An antibody Fv against a charged helix of muconolactone delta-isomerase

How does an antibody grip a surface where acids and bases sit side by side, with little more than alanine and proline between them? Charged groups are comfortable in water, and covering one generally costs energy unless it finds a partner. Small nonpolar side chains, meanwhile, offer little area to hold. That is the problem posed by our site, a helical stretch and a nearby loop and strand on muconolactone delta-isomerase from Actinomycetes.

Here is the target: MEFLVTMTTHVPDGTPPDTVDDVRAREAAHSRELAEQGHLLRLWRPPLQPGEWRTLGLFAATDAEELERVLASMPLRIWRIDEVTPLSPHPNDPAGHSK

And here is the starting Fv: VH: QVQLVQSGAEVKKPGASVKVSCKASGYNFTLFAMNWMRQAPGQGLEWMGWISAFKDATTYADKFQGRVTFTLDTSISTAYMELSRLRSDDTAVYYCAREASSDADIPYFRIWGQGTLVTVSS VL: DVVMTQSPLSLPVTLGQPASISCRSSQSLVNDYGNNGLHWYLQKPGQSPQLLIYEASTRYSGVPDRFSGSGSGTDFTLKISRVEAEDVGVYYCMQSLDGRFTFGQGTKLEIK

Structure prediction before any mutation:
């Protein structure tokens, strides 16, 4: 089952730059692991204004409960609000099978 | 508490090689690229290249291609820069700097080592 | 290669007065996402360089608000609203387009 996840990050004021660097670097490494496991399929940047930190991700999981465990495992989750849209196959999807 | 500590000053003869070390502490060493710069006396900064364990990649500036080698010893969180076939115009302060990235994936250097003076003289 | 040109190369300033440093690149520094890969550093006498401004206009943590950066594309400016004695040193712009880095020649700021 696939999910579109809009991940919006807000770092608390006063967070040391070294802490932000560490969490960002660990997030990149963890994203590689999730991709190898088949959980993270795609990442995109939407159009952003200065100061905004948002990423769109295409995830795969058995169900929403597994997806939540995957999202909660991500280092950046401590500063992030996730919006989840479950996806179903579309009959006109050029990449998928039609029904 | 994030810091880079470089090896001490060196005096070399033309034609020799030098290996400068840069020991990192306070962060996960393998997750950030290490960049090398130099600055000749009274001159500006010059980028030499970078090495990244995370990307499994190394890039050298064209000017130094074939004379410089970057290596890492991840067991002691240390980066090395070796410059061979030294000339008098290689006399400079050599810096390591840890690469950081912005939210827009634009790299810049926030943390620098203290610099290592290498003097090449006959 | 991207060429970075700073002006002026020498900038004597009266204490408390404003200062302005220009940086021009030979090509646009705007990346595919619309952000500028242009940064400003200060090297105080006898010290390693320190970051002042990244992405053309974003002040680094702990940098006084008298420092500001502006510009986009090929033309960039660093301004100091009121120069203090601690601002003495050499200012560099640096581009970071395409995983390579080029510094400007440097601008030496002195109190006259």
């Amino acid at each position: 089952m696939e999910f579109l996840v809009t991940m919006t990050t807000h770092v608390p004021d006063g967070t040391p730059p070294d802490t932000v660097d560490d969490v960002r670097a660990r997030e990149a490494a963890h994203s590689r692991e999730l991709a190898e496991q088949g959980h993270l399929l795609r990442l995109w940047r939407p159009p952003l204004q200065p100061g905004e930190w948002r990423t769109l991700g295409l995830f795969a999981a058995t169900d929403a409960e597994e997806l939540e465990r995957v999202l909660a495992s991500m280092p950046l989750r401590i500063w992030r609000i996730d919006e989840v849209t479950p996806l179903s196959p579309h009959p006109n999807d050029p990449a998928g099978h039609s029904k | 508490q994030v810091q880079l500590v470089q090896s001490g000053a060196e005096v070399k003869k033309p034609g020799a090689s030098v290996k400068v070390s840069c020991k990192a502490s306070g962060y996960n060493f393998t997750l950030f690229a290490m960049n090398w710069m130099r600055q000749a006396p009274g001159q500006g900064l010059e980028w030499m290249g970078w090495i990244s364990a995370f990307k499994d990649a190394t890039t050298y500036a064209d000017k130094f291609q074939g004379r410089v080698t970057f290596t890492l010893d991840t067991s002691i969180s240390t980066a090395y820069m070796e410059l061979s076939r030294l000339r008098s115009d290689d006399t400079a302060v050599y810096y390591c700097a840890r690469e950081a990235s912005s939210d827009a994936d634009i790299p810049y250097f926030r943390i620098w080592g203290q610099g290592t003076l290498v003097t090449v003289s006959s | 290669d991207v060429v970075m040109t700073q002006s002026p190369l020498s900038l004597p300033v009266t204490l408390g007065q404003p200062a302005s440093i220009s940086c021009r690149s030979s090509q646009s520094l705007v990346n595919d996402y619309g952000n500028n890969g242009l940064h400003w550093y200060l090297q105080k006498p006898g010290q390693s360089p320190q970051l002042l401004i990244y992405e053309a206009s974003t002040r680094y943590s702990g940098v006084p608000d008298r420092f500001s950066g502006s510009g986009s594309g090929t033309d960039f400016t660093l301004k100091i609203s009121r120069v203090e004695a601690e601002d003495v040193g050499v200012y560099y712009c640096m581009q970071s387009l395409d995983g390579r880095f080029t510094f400007g020649q440097g601008t030496k700021l002195e109190i006259k």

Every structure and every verdict on binding here is computed, and none is measured. Numbering runs sequentially along each chain and follows no antibody scheme. Binder residues carry the label VH or VL, and each trial is compared with the parent, the best design up to that point.

At the outset, VH Arg98 forms a salt bridge with target Asp21, and VH Arg110 with target Asp18 and Asp21. With the charges the other way round, VH Asp103 pairs with target Arg24, and VH Asp105 with target Arg45 in the loop. VH Leu31, Phe32 and Phe54 lie along the helix, covering target Ala25, Ala28 and Ala29, while VL Tyr33 rests on target Arg45 and VL Tyr60 on target Pro17.

We begin in CDR-H3 with VH p.Asp105Arg, which gives a far poorer predicted binder. The aspartate pairs with target Arg45, and the mutation puts a positive charge in its place. Repulsion is a reasonable inference, though the variant cannot be placed reliably on the target.

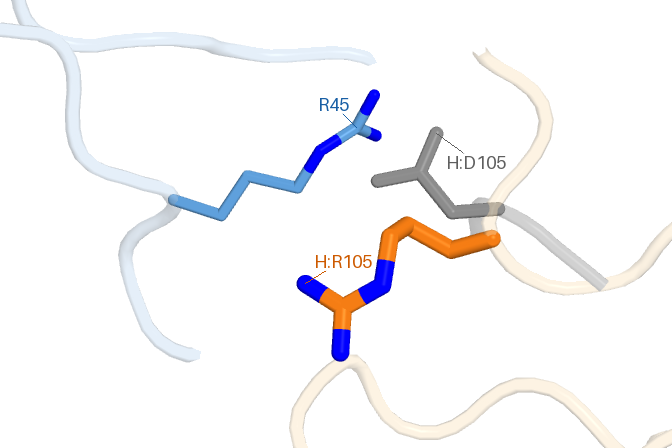
VH p.Asp105Arg is shown beside target Arg45, with the old side chain in gray, the new one in orange and the target in blue. The close-ups each come from a single predicted structure, whose polar contacts are dashed; the description keeps to bonds found in a majority of the models.

Trial 2, VH p.Asp103Asn + VH p.Asp105Ile, is predicted to bind much more weakly. In the parent, VH Asp103 pairs with target Arg24, makes a backbone hydrogen bond to target Arg45 and leans on target Trp53. The variant lacks both acids and has no dependable pose. Leaving the arginines unpaired is probably costly, but we cannot divide the blame.

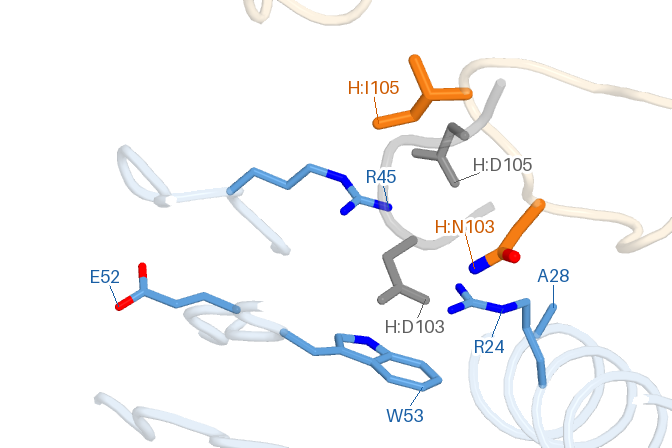
VH p.Asp103Asn + VH p.Asp105Ile is laid onto the parent's pose, near target Arg24, Arg45 and Trp53.

Next comes VH p.Asp105Pro, which is expected to hurt. The salt bridge to target Arg45 goes, and the proline only grazes that residue and target Arg24. The lost charge may matter, as may the restriction proline places on the backbone.

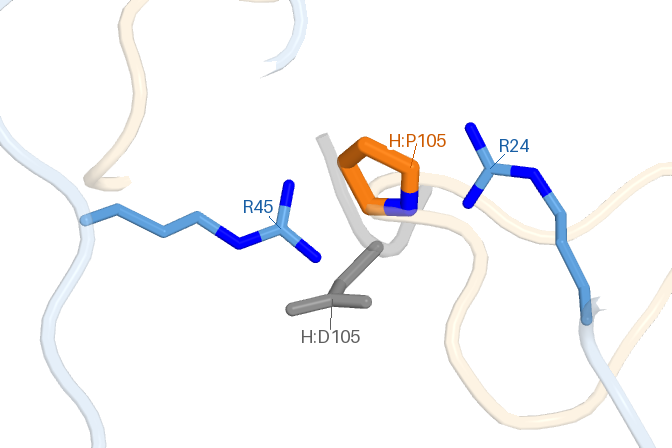
VH p.Asp105Pro appears with target Arg24 and Arg45.

With VH p.Phe32Ile + VH p.Ser102Arg, trial 4 yields a much poorer predicted binder. The parent's CDR-H1 phenylalanine lies against target Asp21 and Ala25, and its CDR-H3 serine brushes target Arg24. No trustworthy complex emerges for the variant. Losing the ring, adding an arginine near another arginine, or both could be responsible.

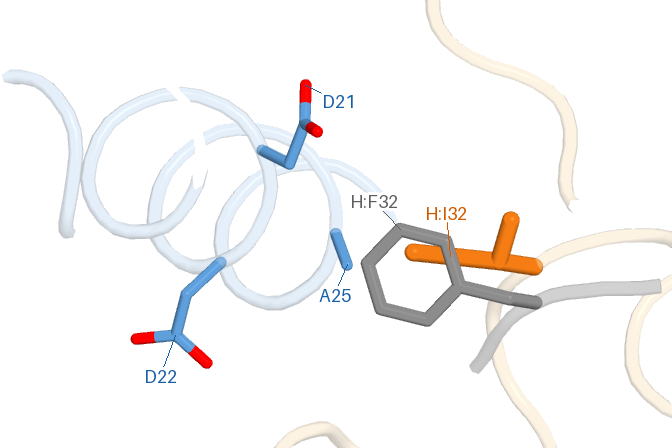
VH p.Phe32Ile is drawn with target Asp21, Asp22 and Ala25.

Trial 5 combines VH p.Ala104Asp + VH p.Asp105Pro, and predicted binding is far weaker. The alanine only skims target Arg45, and the variant's placement is uncertain. Since the proline alone costs less on this same parent, the new aspartate seems to add a penalty. Nearby arginines apparently do not make an acid welcome at every position.

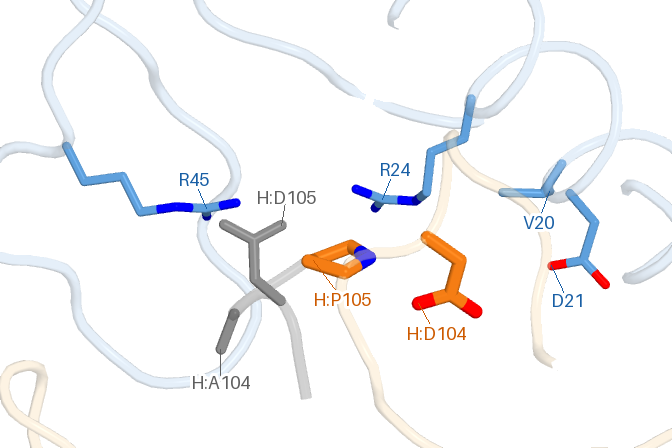
VH p.Ala104Asp + VH p.Asp105Pro is superimposed on the parent's pose, with target Val20, Asp21, Arg24 and Arg45.

In CDR-H1, VH p.Leu31Val is expected to hurt badly. Leucine reaches target Ala25 and Arg26, whereas valine leaves us without a credible binding geometry. Valine is shorter and branches next to the backbone, so it may fail to span the gap to the helix.

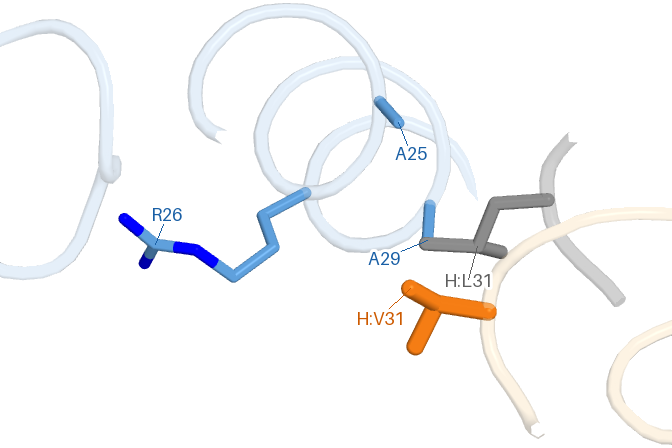
VH p.Leu31Val is seen with target Ala25, Arg26 and Ala29.

One residue along, VH p.Phe32Val is predicted to bind far more weakly. There is no reliable pose to inspect, but a small branched side chain is unlikely to cover target Asp21 and Ala25 as the broad ring does.

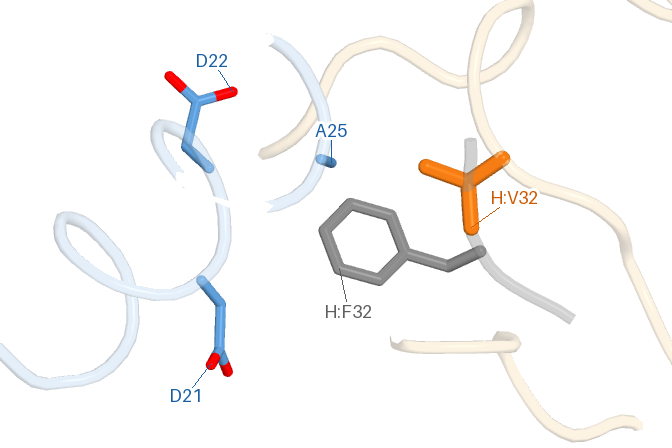
VH p.Phe32Val is shown with target Asp21, Asp22 and Ala25.

Trial 8, VH p.Phe32Leu + VL p.Tyr33Trp, is a poorer predicted binder. It removes that same ring and enlarges the CDR-L1 aromatic resting on target Arg45. The new contacts are unresolved, and either mutation could account for the loss. Our parent is still the starting design.

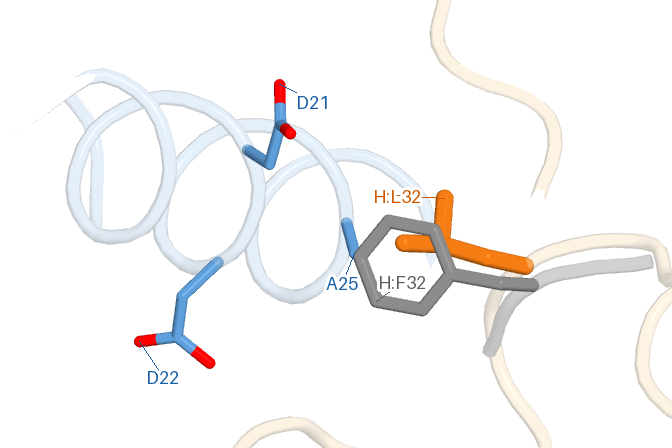
VH p.Phe32Leu appears beside target Asp21, Asp22 and Ala25.

Trial 9, VL p.Asp32Lys + VL p.Asn35Asp, is a better predicted binder. Neither original CDR-L1 residue holds a steady contact with the target, nor does the new lysine. VL Asp35, however, forms a salt bridge with target Arg45, while VH Asp105 gives up its own, and VH Asp103 gains a hydrogen bond to target Trp53. This rearrangement may explain the gain, although neither mutation is tested alone. Both are carried forward.

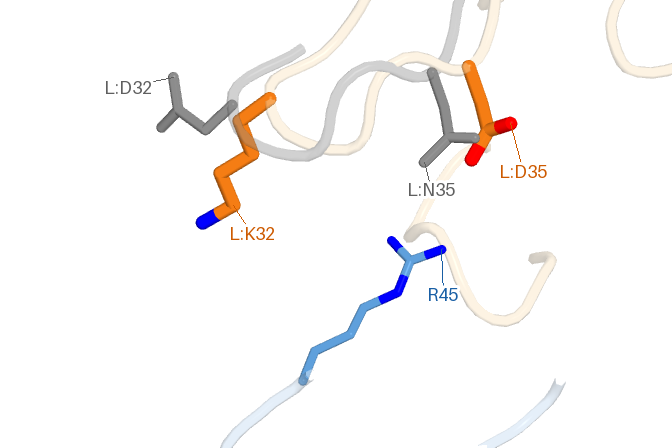
VL p.Asp32Lys + VL p.Asn35Asp is drawn with target Arg45.

On this new parent, VH p.Ser102Tyr + VH p.Arg110Met is expected to hurt severely. The serine hardly meets target Arg24, but the arginine lies against target Pro17 and Asp18 and pairs with target Asp18 and Asp21. The variant cannot be positioned with confidence. Neutral methionine cannot replace those salt bridges, which is a likely cause, though the bulky tyrosine may contribute.

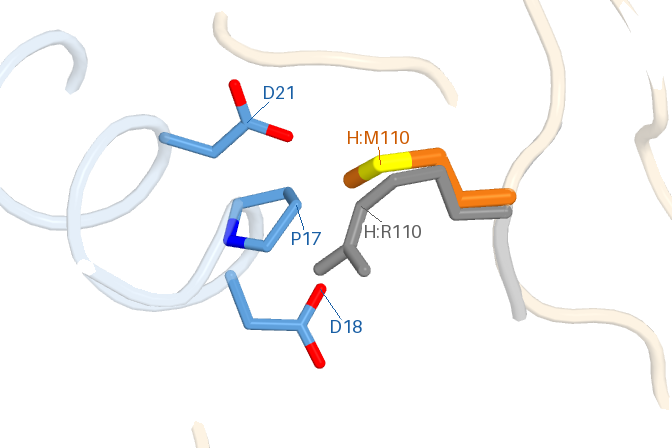
VH p.Arg110Met is shown with target Pro17, Asp18 and Asp21.

In trial 11, VH p.Asp105Pro returns and is again predicted to bind more weakly. This time the aspartate has no lasting target contact to lose, and the proline actually settles against target Arg45. Yet VH Asp103 loses both its hydrogen bond and its packing with target Trp53. That suggests proline here disturbs the loop, a cost separate from any salt bridge.

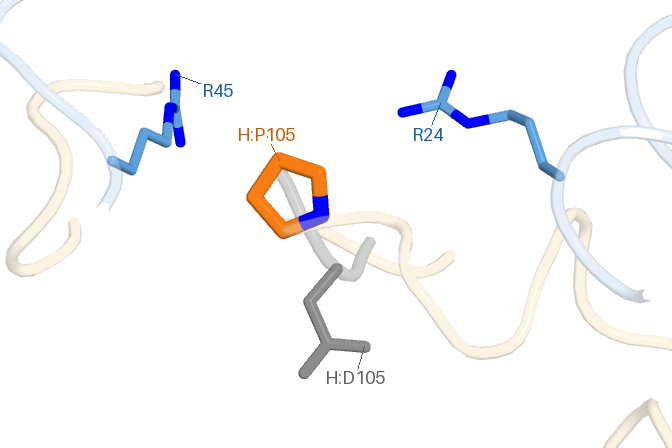
VH p.Asp105Pro is seen beside target Arg24 and Arg45.

Now we have VH p.Phe32Ile on its own, and it is a far poorer predicted binder. Isoleucine keeps the contact with target Ala25 but loses target Asp21, and a new contact between VH Leu31 and target Ala29 does not compensate. Every variant lacking this phenylalanine has fared worse, so the ring's reach and flat shape probably matter.

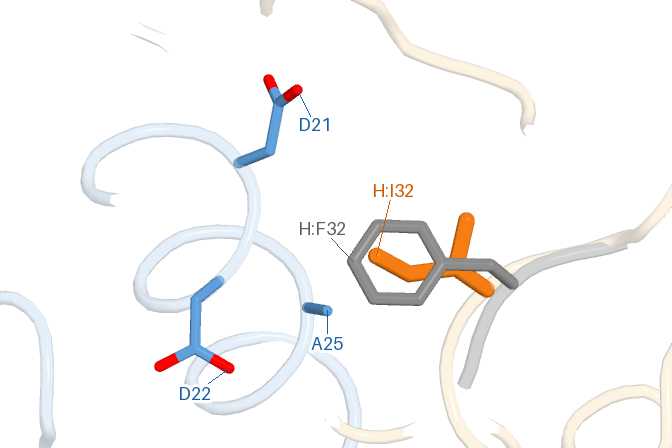
VH p.Phe32Ile appears with target Asp21, Asp22 and Ala25.

Back in CDR-H3, VH p.Ser101Pro is predicted to bind more tightly. Where serine only brushes target Arg24, proline sits against both Arg24 and Asp21 of the target. Its compact ring plausibly fills space beside the helix and may also steady the loop. The proline joins the parent.

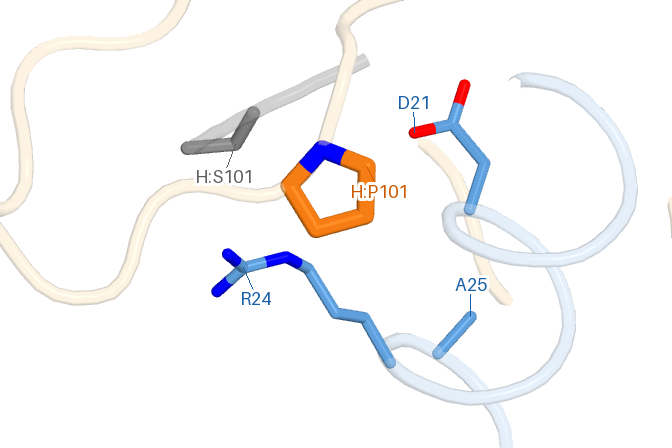
VH p.Ser101Pro is drawn with target Asp21, Arg24 and Ala25.

Trial 14, VH p.Ala104Ile, gives a far better predicted binder. Alanine's glancing contact with target Arg45 gives way to isoleucine pressed against target Arg24. Arginine has a hydrocarbon stem beneath its charged tip, which may explain why a larger nonpolar residue suits a position where aspartate seemed unwelcome. The gain comes even though VL Asp35 loses its salt bridge to target Arg45. We keep the isoleucine.

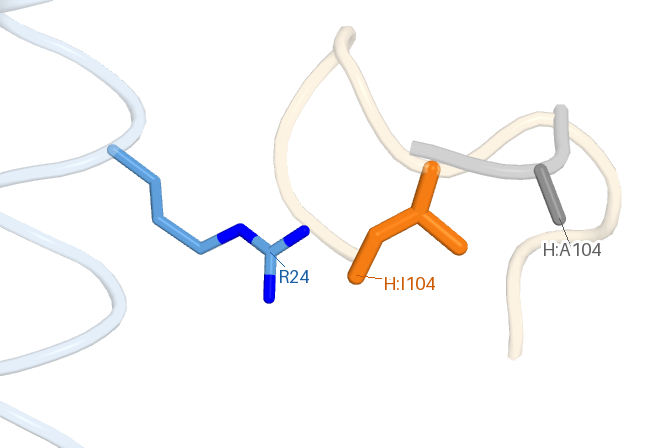
VH p.Ala104Ile is shown at target Arg24, with the old binder laid onto the new pose.

With VH p.Ser102Pro + VH p.Phe109Leu, predicted binding is essentially unchanged. The serine now just skims target Ala28, whereas proline rests on target Ala25 and Ala28. Neither residue at VH 109 steadily touches the target. VH Asp103 gains packing with target Arg24, and VL Ser61 with target Pro17, but VH Asp103 loses its backbone hydrogen bond to target Arg45, and VH Arg110 its packing with target Asp18. These changes may cancel, and the parent stays.

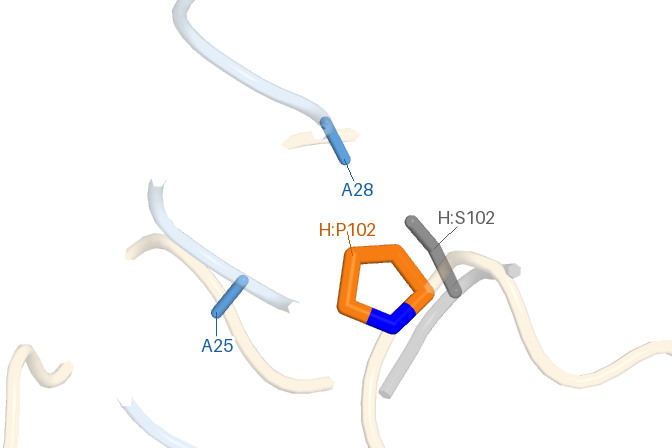
VH p.Ser102Pro appears beside target Ala25 and Ala28.

In CDR-L2, VL p.Ser61Thr is expected to make little difference. Threonine, with its extra methyl group, turns a marginal touch on target Pro17 into a fuller contact. That is apparently too small an addition to matter, and we retain serine.

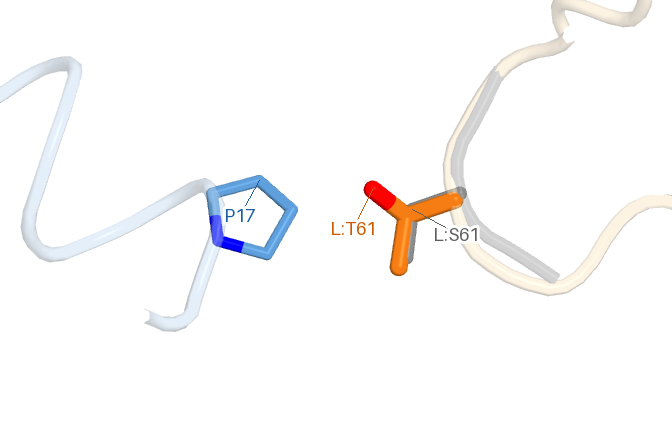
VL p.Ser61Thr is seen with target Pro17.

Next door, VL p.Tyr60Trp is predicted to bind about as tightly as the parent. Either aromatic covers target Pro17, but with tryptophan present, VH Arg110 no longer lies against target Pro17 and Asp18. The larger ring may simply trade contact with its neighbor. Tyrosine stays.

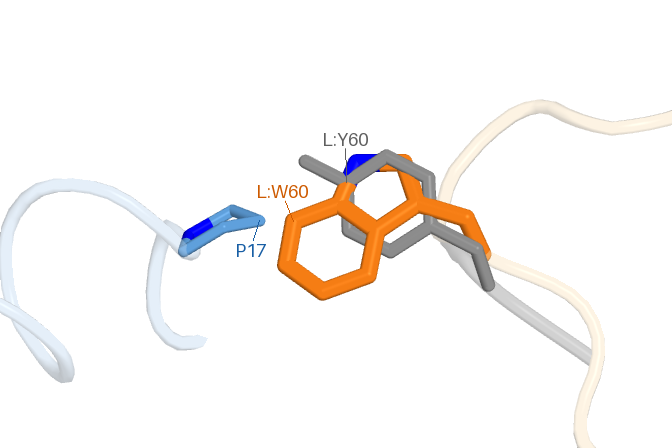
VL p.Tyr60Trp is drawn beside target Pro17.

Trial 18, VH p.Pro101Tyr, is expected to hurt greatly. Tyrosine keeps the contact with target Arg24 and reaches target Ala28, but abandons target Asp21. Packing is also lost between VH Ile104 and target Arg24, VH Leu31 and target Ala29, and VH Arg110 and target Asp18. Such scattered losses suggest a side chain too large for its place, and we keep proline.

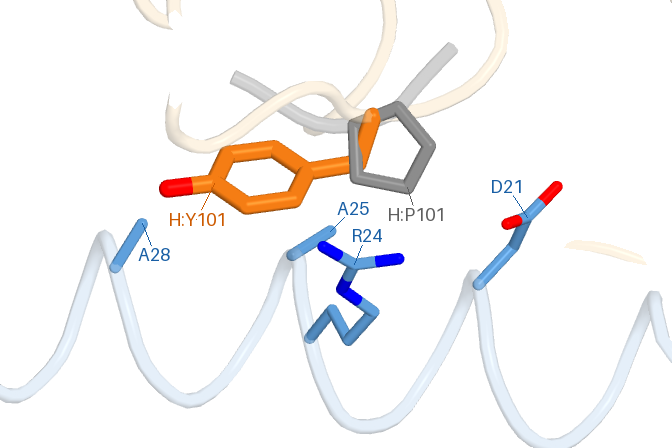
VH p.Pro101Tyr is shown with target Asp21, Arg24, Ala25 and Ala28.

The best design overall is therefore that of trial 14, carrying VH p.Ser101Pro + VH p.Ala104Ile + VL p.Asp32Lys + VL p.Asn35Asp. It is a far better predicted binder than the starting Fv, with a confidently modelled interface.

Here is its sequence: VH: QVQLVQSGAEVKKPGASVKVSCKASGYNFTLFAMNWMRQAPGQGLEWMGWISAFKDATTYADKFQGRVTFTLDTSISTAYMELSRLRSDDTAVYYCAREAPSDIDIPYFRIWGQGTLVTVSS VL: DVVMTQSPLSLPVTLGQPASISCRSSQSLVNKYGDNGLHWYLQKPGQSPQLLIYEASTRYSGVPDRFSGSGSGTDFTLKISRVEAEDVGVYYCMQSLDGRFTFGQGTKLEIK

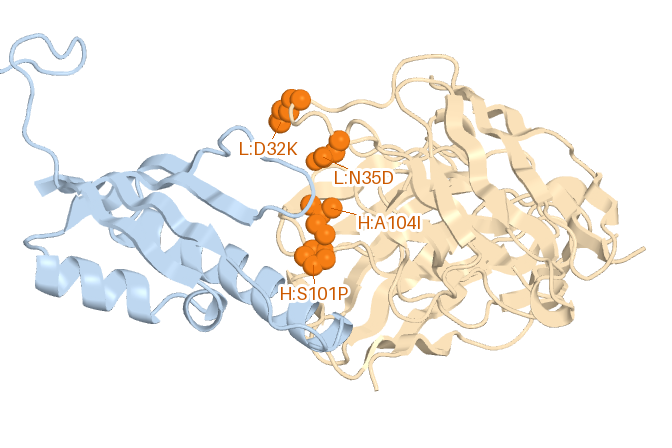
The whole final complex shows the target in pale blue and the binder in pale orange, with the side chains that differ from the start as orange spheres.

So what does this target want? The predictions favor paired charges surrounded by close nonpolar packing. VH Arg98 and Arg110 meet the acidic patch of target Asp18 and Asp21, and VH Asp103 meets target Arg24. Around them, single mutations support leucine at VH 31, phenylalanine at VH 32, compact proline at VH 101 and, with the largest gain, isoleucine at VH 104. VH Phe54 covers the far end of the helical site, though it is never varied, and either tyrosine or tryptophan serves at VL 60. VL Lys32 and Asp35 are favored as a pair, although the best design has no salt bridge to target Arg45.

The predictions argue against smaller branched residues at VH 31 and 32, a bulky ring at VH 101, and arginine or proline at VH 105. Less directly, through combined mutations, they caution against an acid at VH 104 and against neutralizing VH 103 or 110. Extra bulk near target Pro17 brings no evident benefit. What they favor is keeping the helix's charges partnered and fitting nonpolar side chains snugly around target Asp21 and Arg24.